# Tuning an antibody against a putative quinol monooxygenase

The target is a putative quinol monooxygenase from an unclassified Formosa, and the sequence here may be just one domain of it. The binding site spans a helical surface, a strand and the loop between them.

Target sequence: MKNQLSIIAKISAKAEHTEFVKDALLHLVKASRPDKGCINYNLLQDNTDKNSFVVYENWKDEAALDLHLNTAHFKAFMEKTEGMLSEFTVNKMTMIS

Starting antibody Fv: VH: QVQLVQSGAEVKKPGSSVKVSCKASGGGSSIGVISWVRQAPGQGLEWMGWIYPSKGETNYAQKFQGRVIITADESSNTAYMELNSLKSEDTAVYYCAKNVILPSFGINGLSIGPMDIWGQGTMVTVSS VL: DIVLTQTPLSLPVSLGDQASISCRSSQSLLDSDGSNQLHWYLQKPGQSPKLLIYKASIRDSGVPDRFSGSGSGTDFTLKISRVEAEDLGVYFCSQSLEGYTFTFGAGTKLELK

Backbone model:
Amino acid sequence: MKNQLSIIAKISAKAEHTEFVKDALLHLVKASRPDKGCINYNLLQDNTDKNSFVVYENWKDEAALDLHLNTAHFKAFMEKTEGMLSEFTVNKMTMIS
Amino acid sequence: QVQLVQSGAEVKKPGSSVKVSCKASGGGSSIGVISWVRQAPGQGLEWMGWIYPSKGETNYAQKFQGRVIITADESSNTAYMELNSLKSEDTAVYYCAKNVILPSFGINGLSIGPMDIWGQGTMVTVSS
Amino acid sequence: DIVLTQTPLSLPVSLGDQASISCRSSQSLLDSDGSNQLHWYLQKPGQSPKLLIYKASIRDSGVPDRFSGSGSGTDFTLKISRVEAEDLGVYFCSQSLEGYTFTFGAGTKLELK
């Protein structure tokens, strides 16, 4: 896909909030997969650090990602988890293989 | 749905201080980021500063540095704006507003975005 | 500080007209992640401001598609394809570059001729 956009989101929960954040992420995944232009939206948990999660996403283009960030379910996720995360880093990537 | 409800109108004398409250309801466990914006009668909007309680950070517009103090009480989901050494030019409606927190790619991952939810405003009149 | 200059300051229209409002920034609003940190608000008479468009072109939830935003860097435009009575009020552009400080344009009053 020429304009396809990949996203790696690293999200770590504070230890006392891990189960809540995990459940919030699972809900976010389910709500996000039907978003216009979403190719895939996958949640991974680190095998060693159970507080650590990665969301691997592929979008048709930047415009699709922008629409996703404006959805009620994405805004709700950010609101519900405010103050519960020890890390939230997001990188835009190009698939090269 | 998050709602912001502000304290009532105030009449103040020059040289005094005012403290306006902004209570958030219907939100999560954190108040989030709260900005304060004022509007003098017939004038435009003027951003005063924000508070980010979960990070322990505040930031103020240079015009208000030294005169404004923005605080928050997370246990009551309430933010406060205190403006000192009041002058007649400080007569305005004072708004609190909740900033959207958006992904900011390639740095710390989050950035403070525009003000999505606004309080009803608090009229502060400074008269001699 | 980043200065935002809006033109015109007053825009008289008839209902059904197309309206165009310009916002020019004293410096580029293109953030390090490649997005333009320029936003548009509408303040209707007697009301608090309401977010219309953020990041130059993204409509907030519930904003009609007759509103569109465009531009990049220093020059931005808000267009209303067919003005309705509920669109009357003062439009402000605002910047949030790097999330540190915020400034507003002086406003454009959209009013009936």
């Amino acid at each position: 896909m020429k304009n396809q956009l990949s996203i790696i989101a690293k999200i770590s929960a504070k230890a006392e909030h891990t189960e809540f954040v995990k459940d919030a992420l699972l809900h976010l995944v389910k709500a996000s997969r039907p978003d216009k232009g979403c190719i895939n939206y996958n949640l991974l948990q680190d095998n060693t650090d159970k507080n650590s999660f990665v969301v691997y996403e592929n979008w048709k283009d930047e415009a699709a990602l922008d629409l996703h960030l404006n959805t009620a379910h994405f805004k709700a996720f950010m609101e519900k988890t405010e103050g519960m995360l020890s890390e939230f880093t997001v990188n835009k990537m190009t698939m090269i293989s | 749905q998050v709602q912001l409800v502000q304290s009532g109108a105030e009449v103040k004398k020059p040289g005094s201080s005012v403290k306006v409250s902004c209570k958030a309801s219907g939100g999560g466990s954190s108040i989030g980021v709260i900005s304060w914006v004022r509007q003098a009668p017939g004038q435009g909007l003027e951003w005063m500063g924000w508070i980010y309680p979960s990070k322990g950070e505040t930031n103020y517009a240079q015009k208000f540095q030294g005169r404004v103090i923005i605080t928050a009480d997370e246990s009551s989901n309430t933010a406060y704006m205190e403006l000192n050494s009041l002058k007649s030019e400080d007569t305005a409606v004072y708004y609190c507003a909740k900033n959207v927190i958006l992904p900011s790619f390639g740095i710390n991952g989050l950035s403070i975005g525009p003000m999505d939810i606004w309080g009803q405003g608090t009229m502060v009149t400074v008269s001699s | 500080d980043i200065v935002l200059t809006q033109t015109p300051l007053s825009l008289p229209v008839s209902l059904g007209d197309q309206a165009s409002i310009s916002c020019r920034s004293s410096q580029s609003l293109l953030d390090s992640d490649g997005s333009n940190q320029l936003h548009w608000y509408l303040q209707k008479p007697g009301q608090s401001p309401k977010l219309l468009i953020y990041k130059a072109s993204i409509r907030d939830s519930g904003v009609p598609d007759r509103f569109s935003g465009s531009g990049s860097g220093t020059d931005f435009t808000l267009k209303i394809s067919r003005v309705e009575a509920e669109d009357l009020g003062v439009y402000f552009c605002s910047q949030s570059l790097e999330g540190y400080t915020f400034t507003f344009g002086a406003g454009t009053k959209l009013e009936l001729k």

Every structure and outcome here is computed rather than measured. Antibody residues carry H: for the heavy chain or L: for the light chain, and target residues have no prefix. Numbering is sequential along each chain.

In the starting model, CDR-H3 covers the site's hydrophobic side chains with H:Pro103, H:Phe105 and H:Leu110, while H:Gly106 pairs with the backbone of Val90. Salt bridges join H:Lys98 to Glu79 and L:Asp60 to Lys75. The light chain also meets Asp66 and Asn70.

## H:Asn108 to Asp and L:Ser61 to Gly

I'd call this mutant neutral for predicted binding. H:Asn108 only grazes Phe88 and Thr89, and Asp puts a negative charge near Glu87. L:Gly61 gives up the serine's faint contact with Asn70 and Lys75.

The pose shifts: H:Lys98 gains a salt bridge to Glu82 and H:Ser104 pairs with the Phe88 backbone, while H:Ser54 loses its hydrogen bond to Glu82 and H:Phe105 leaves Leu65. Such gains and losses may cancel. The starting design stays.

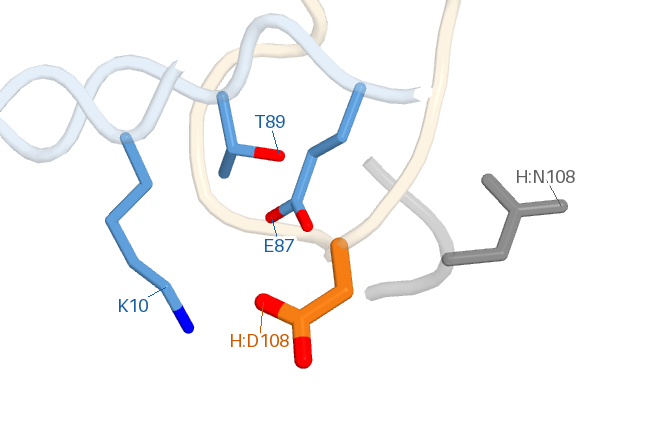
H:Asn108 to Asp near Lys10, Glu87 and Thr89, with the old binder laid onto the new pose (old side chain gray, new orange, target residues blue). The close-ups each come from a single predicted structure, whose polar contacts are dashed; some don't hold up in repeat predictions, and the text doesn't count them.

## H:Tyr52 to Arg and H:Ile101 to Leu

The complex with this mutant is predicted to be tighter than with the starting design. In CDR-H2, H:Tyr52 hardly reaches Glu82, whereas Arg forms a salt bridge with it. H:Ile101 skims Met78, and its Leu replacement rests against Glu82.

Pairing a positive charge with this acidic loop residue is a plausible explanation, though neither substitution is isolated. Both carry forward.

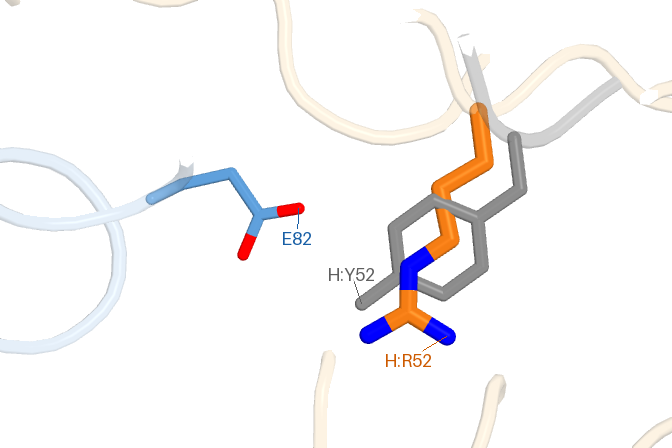
H:Tyr52 to Arg beside Glu82.

## H:Ser29 to His and H:Ser54 to Phe

The predicted outcome is a looser binder than the best design so far. H:His29 reaches Met84, where the serine has no lasting contact. H:Phe54 lies against Gly83 but lacks the hydroxyl that lets H:Ser54 hydrogen-bond to Glu82. The new packing may not repay that polar loss, and neither substitution is kept.

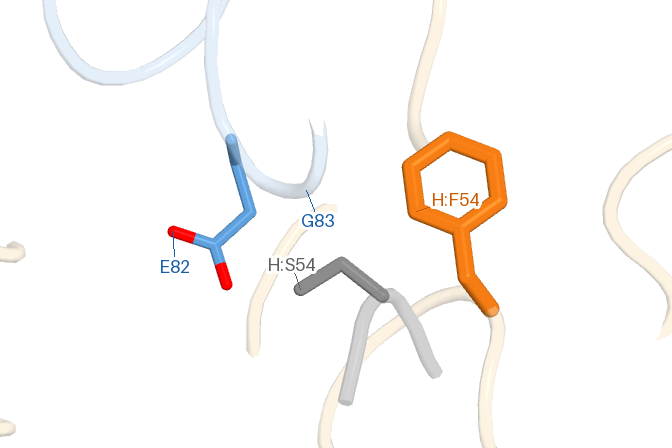
H:Ser54 to Phe near Glu82 and Gly83, with the old binder laid onto the new pose.

## H:Asn108 to Lys and H:Gly109 to Arg

Following these substitutions, the complex is predicted to be far less stable. In the best design so far, H:Asn108 rests on Glu87 and hydrogen-bonds to the Phe88 backbone, and H:Gly109 pairs backbone to backbone with Phe88.

The mutant cannot be placed reliably, so its contacts are unknown. Positive charges near Glu87 look attractive, but a loop this close to the strand may have no room for them. Both are dropped.

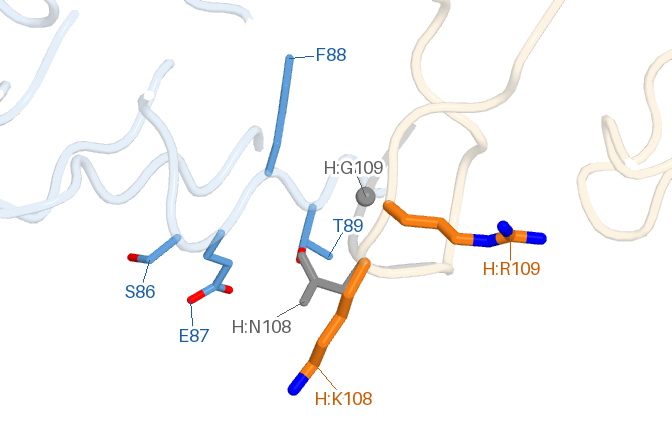
H:Asn108 to Lys and H:Gly109 to Arg, with Ser86, Glu87, Phe88 and Thr89.

## H:Ser54 to Gly and H:Leu110 to Glu

Predicted binding after these substitutions is far weaker, and no dependable pose emerges. Gly removes the H:Ser54 hydroxyl that bonds to Glu82. Glu puts a charge where H:Leu110 nestles against Met78 and Phe88, and burying a charge among hydrophobic groups is usually costly. Either could contribute, and neither is kept.

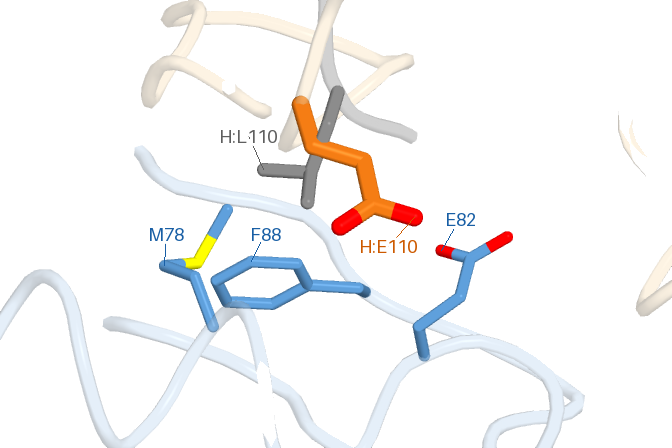
H:Leu110 to Glu, with Met78, Glu82 and Phe88.

## H:Ser30 to Pro, H:Asn108 to His and L:Tyr54 to Phe

The way I see it, this mutant is a non-event for predicted binding. H:Pro30 trades a glancing contact with Glu79 for packing against Lys80. H:His108 preserves the contacts with Glu87 and the Phe88 backbone, and L:Phe54, in the framework, leans on Asn70 as Tyr does. Some extra packing appears elsewhere without a clear benefit, so the best design so far stands.

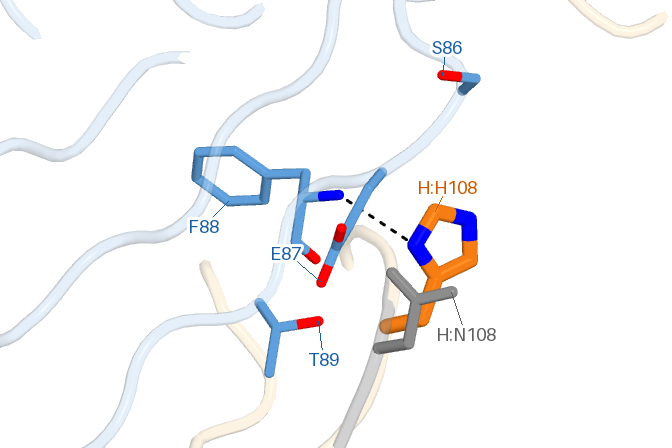
H:Asn108 to His beside Ser86, Glu87, Phe88 and Thr89.

## H:Gly106 to Thr and H:Gly109 to Glu

I'd call this pair a heavy loser for predicted binding. These glycines make backbone hydrogen bonds to Val90 and Phe88, respectively, and without them the antibody finds no convincing position. Glycine allows close approaches and backbone angles that other residues resist, which this pairing probably needs. Both glycines stay.

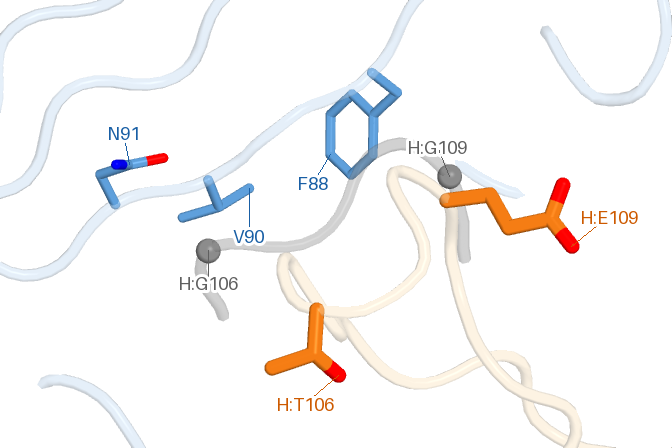
H:Gly106 to Thr and H:Gly109 to Glu near Phe88, Val90 and Asn91, with the mutant laid onto the earlier design's pose.

## H:Ile107 to Gln and H:Asn108 to Leu

The complex with this mutant is expected to be far looser, and its geometry is uncertain. H:Ile107 only brushes Phe88 and Thr89, while H:Asn108 engages Glu87 and the Phe88 backbone. Leucine's side chain cannot hydrogen-bond, and Gln might disturb the loop's shape, but the effects cannot be separated. Both are discarded.

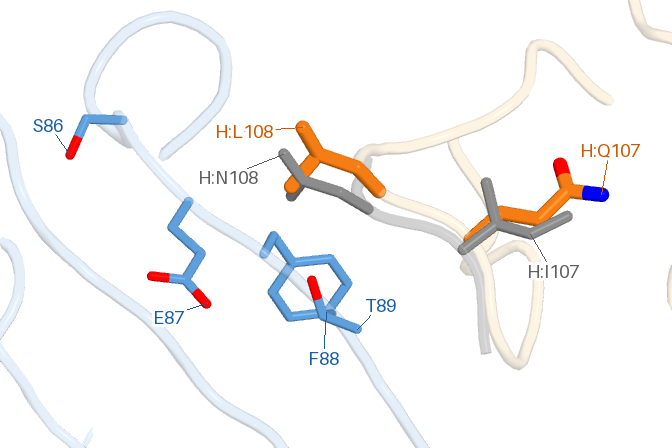
H:Ile107 to Gln and H:Asn108 to Leu, with Ser86, Glu87, Phe88 and Thr89.

## H:Gly109 to Leu and L:Arg59 to His

The computed verdict is a far looser binder, with no trustworthy pose. H:Gly109 pairs with Phe88, whereas L:Arg59 in CDR-L2 has only marginal contact with Asn70. That makes the lost glycine my main suspect, although it is not changed alone. Neither substitution carries forward.

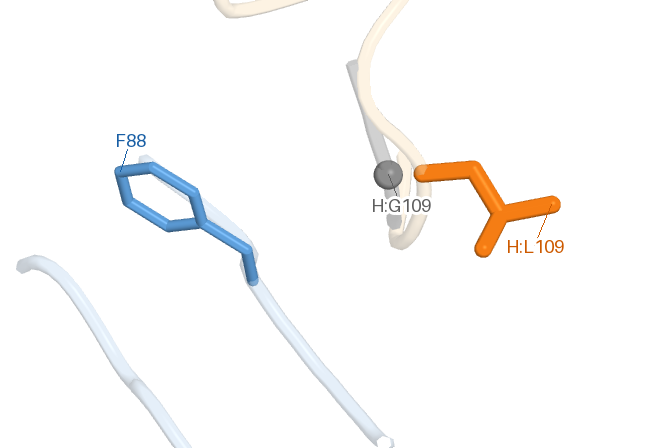
H:Gly109 to Leu, with Phe88.

## H:Asn108 to Val and H:Gly109 to Leu

Following this pair, the modelled complex is far less stable and has no well-defined arrangement. Branched hydrophobic residues replace those that hydrogen-bond to Phe88, and both are rejected. Positive, negative and nonpolar replacements for H:Gly109 all accompany large losses, suggesting a problem of space or backbone shape.

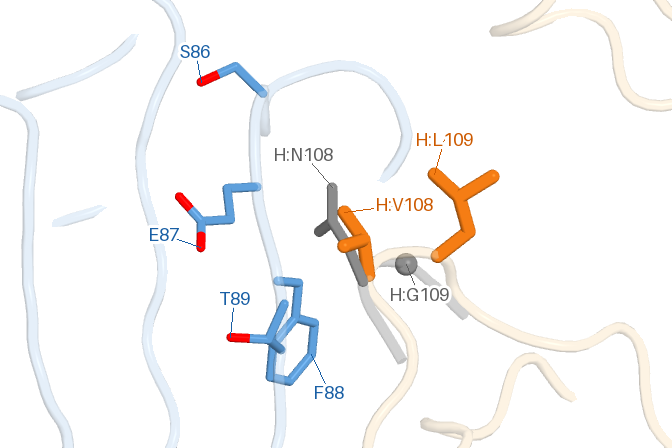
H:Asn108 to Val and H:Gly109 to Leu, with Ser86, Glu87, Phe88 and Thr89.

## H:Asn108 to Ser and L:Tyr54 to Gln

Predicted binding after these substitutions is about the same. H:Ser108 only skims the strand, giving up the asparagine's hold on Glu87 and Phe88. L:Gln54 replaces packing against Asn70 with a hydrogen bond. Either the changes offset each other or the asparagine's contacts are dispensable. The best design so far is unchanged.

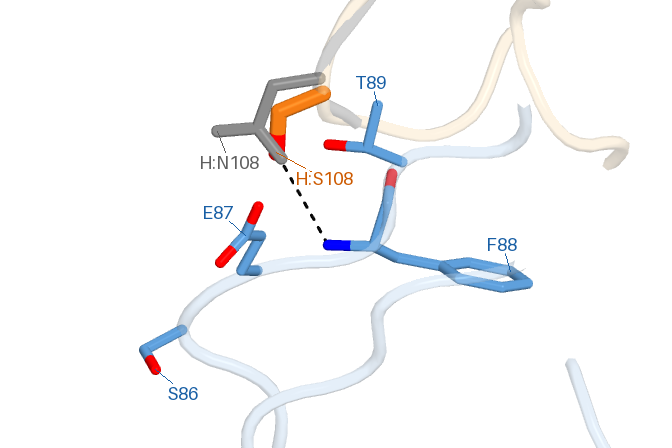
H:Asn108 to Ser beside Ser86, Glu87, Phe88 and Thr89.

## H:Leu110 to Val and L:Ile58 to Trp

As I see it, this mutant is a large gain for predicted binding. H:Val110 keeps the leucine's contacts with Met78 and Phe88. In CDR-L2, L:Trp58 packs against Asp66 as Ile does and adds a hydrogen bond to it, something an indole NH can supply.

H:Leu101 also gains contact with Met78, and H:Pro103 with Phe88, perhaps because the smaller Val lets the loop settle. The credit belongs to the pair, and both carry forward.

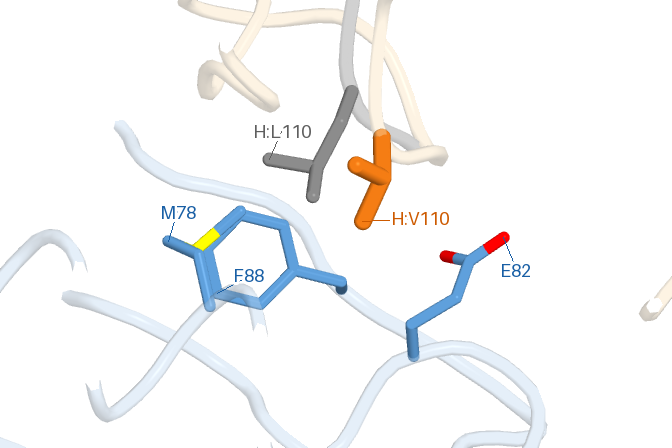
H:Leu110 to Val near Met78, Glu82 and Phe88.

## H:Ser30 to Asn and H:Phe105 to Leu

I'd call this mutant a loser for predicted binding, by a wide margin. H:Asn30 turns a faint contact with Glu82 into packing and a hydrogen bond to its backbone. However, H:Phe105 spans Leu65, Leu69, Val90 and Lys92, and Leu reaches only Val90 and Lys92. Losing the bridge from strand to helix probably outweighs the new bond. Neither is kept.

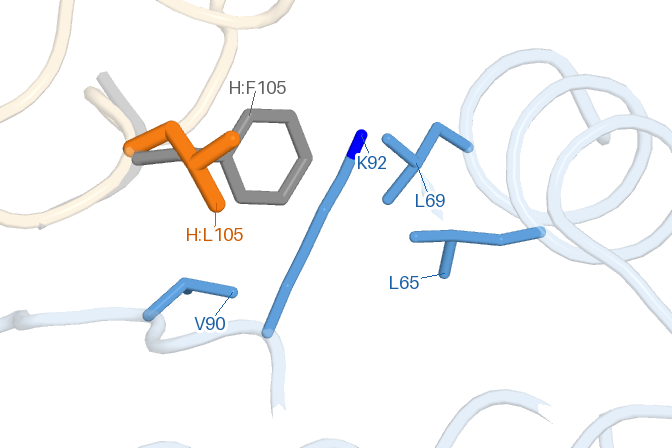
H:Phe105 to Leu among Leu65, Leu69, Val90 and Lys92.

## H:Ile31 to Leu, H:Ser104 to Lys and L:Thr101 to Val

The complex bearing these substitutions is predicted to be tighter. They sit in CDR-H1, CDR-H3 and CDR-L3, and none touches the target consistently before or after, so the contacts do not explain the gain. All three carry forward.

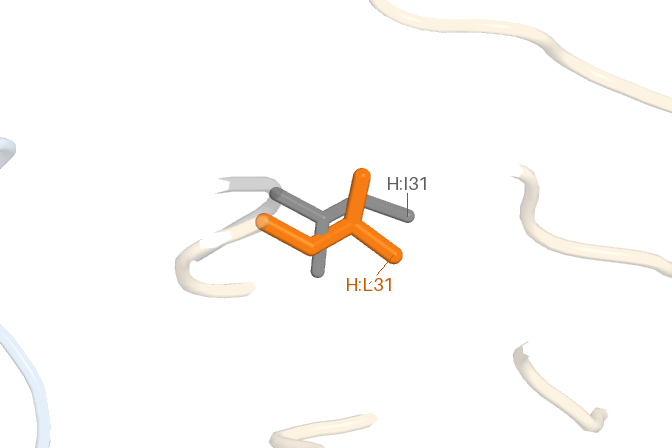
H:Ile31 to Leu, with no target residue close enough to draw.

## H:Phe105 to Leu, H:Val110 to Leu and L:Tyr54 to Asn

The prediction here is a far looser binder than the best design so far. H:Leu105 again misses Leu65 and Leu69, and the short L:Asn54 loses the tyrosine's hydrogen bond and packing with Asn70. H:Leu110 touches both Met78 and Phe88, where Val now touches only Met78, but this does not rescue the mutant. All three are dropped, and suspicion of H:Leu105 grows.

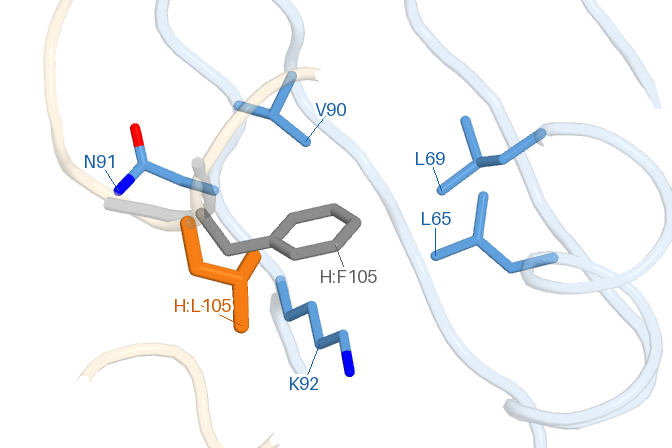
H:Phe105 to Leu near Leu65, Leu69, Val90, Asn91 and Lys92.

## H:Arg52 to Tyr, H:Ser111 to Lys and L:Trp58 to Leu

Following these substitutions, the complex is predicted to be less stable. H:Tyr52 offers Glu82 packing and a hydrogen bond in place of the salt bridge. L:Leu58 still touches Asp66 but loses the hydrogen bond to it and the contact with Leu69. Neither H:Ser111 nor its replacement engages the target.

L:Lys55 gains a salt bridge to Asp66, while L:Tyr54 and L:Arg59 lose their hydrogen bonds to Asn70. The result fits useful roles for H:Arg52 and L:Trp58 without separating them. None of the substitutions is kept.

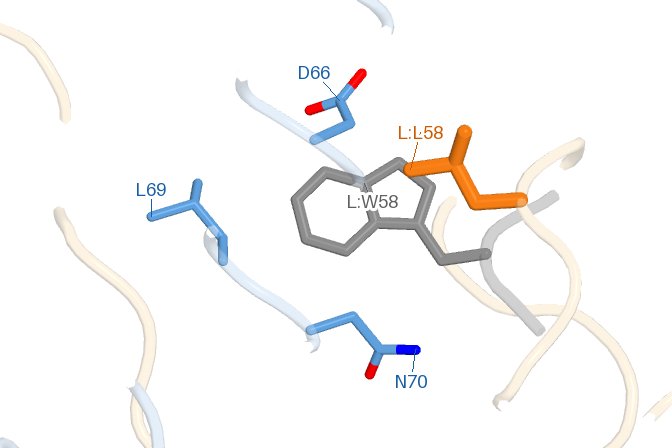
L:Trp58 to Leu near Asp66, Leu69 and Asn70.

## What this target wants

The best design overall combines H:Ile31 to Leu, H:Tyr52 to Arg, H:Ile101 to Leu, H:Ser104 to Lys, H:Leu110 to Val, L:Ile58 to Trp and L:Thr101 to Val. Its predicted binding is far better than the starting design's, and its interface is modelled with confidence.

Final sequence: VH: QVQLVQSGAEVKKPGSSVKVSCKASGGGSSLGVISWVRQAPGQGLEWMGWIRPSKGETNYAQKFQGRVIITADESSNTAYMELNSLKSEDTAVYYCAKNVLLPKFGINGVSIGPMDIWGQGTMVTVSS VL: DIVLTQTPLSLPVSLGDQASISCRSSQSLLDSDGSNQLHWYLQKPGQSPKLLIYKASWRDSGVPDRFSGSGSGTDFTLKISRVEAEDLGVYFCSQSLEGYVFTFGAGTKLELK

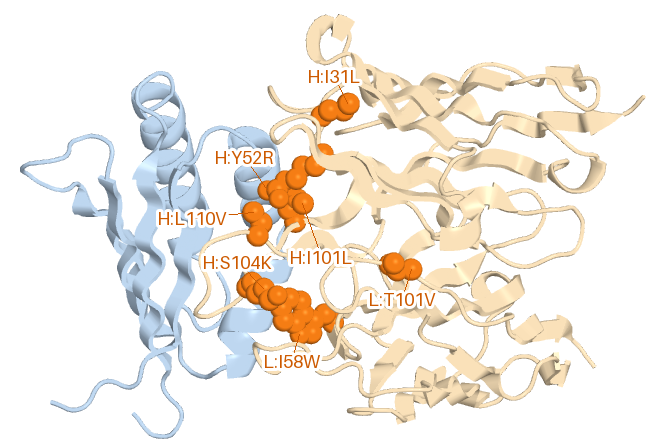
The final complex, with the target pale blue, the binder pale orange and side chains that differ from the start as orange spheres.

The predictions favor a CDR-H3 that lies along the target's strand, with H:Gly106 and H:Gly109 bonding to the backbones of Val90 and Phe88. Beside them, they favor aromatic H:Phe105 reaching across to Leu65 and Leu69, H:Pro103 against Phe74 and Phe88, and aliphatic H:Leu101 and H:Val110 on Met78.

Around that core, the favored design gives the target's acidic residues partners: positive H:Arg52 and polar H:Ser54 for Glu82, H:Lys98 for Glu79, and the large hydrogen-bond donor L:Trp58 for Asp66. There is some latitude at H:Asn108, where polar replacements such as His and Ser appear tolerated, and at L:Tyr54, where Phe and Gln maintain contact with Asn70.

Because the substitutions come in groups, single-position rules remain inferences. With that caveat, the predictions argue against replacing either strand-pairing glycine, shrinking H:Phe105, removing the H:Ser54 hydroxyl or putting a charge against Met78 and Phe88.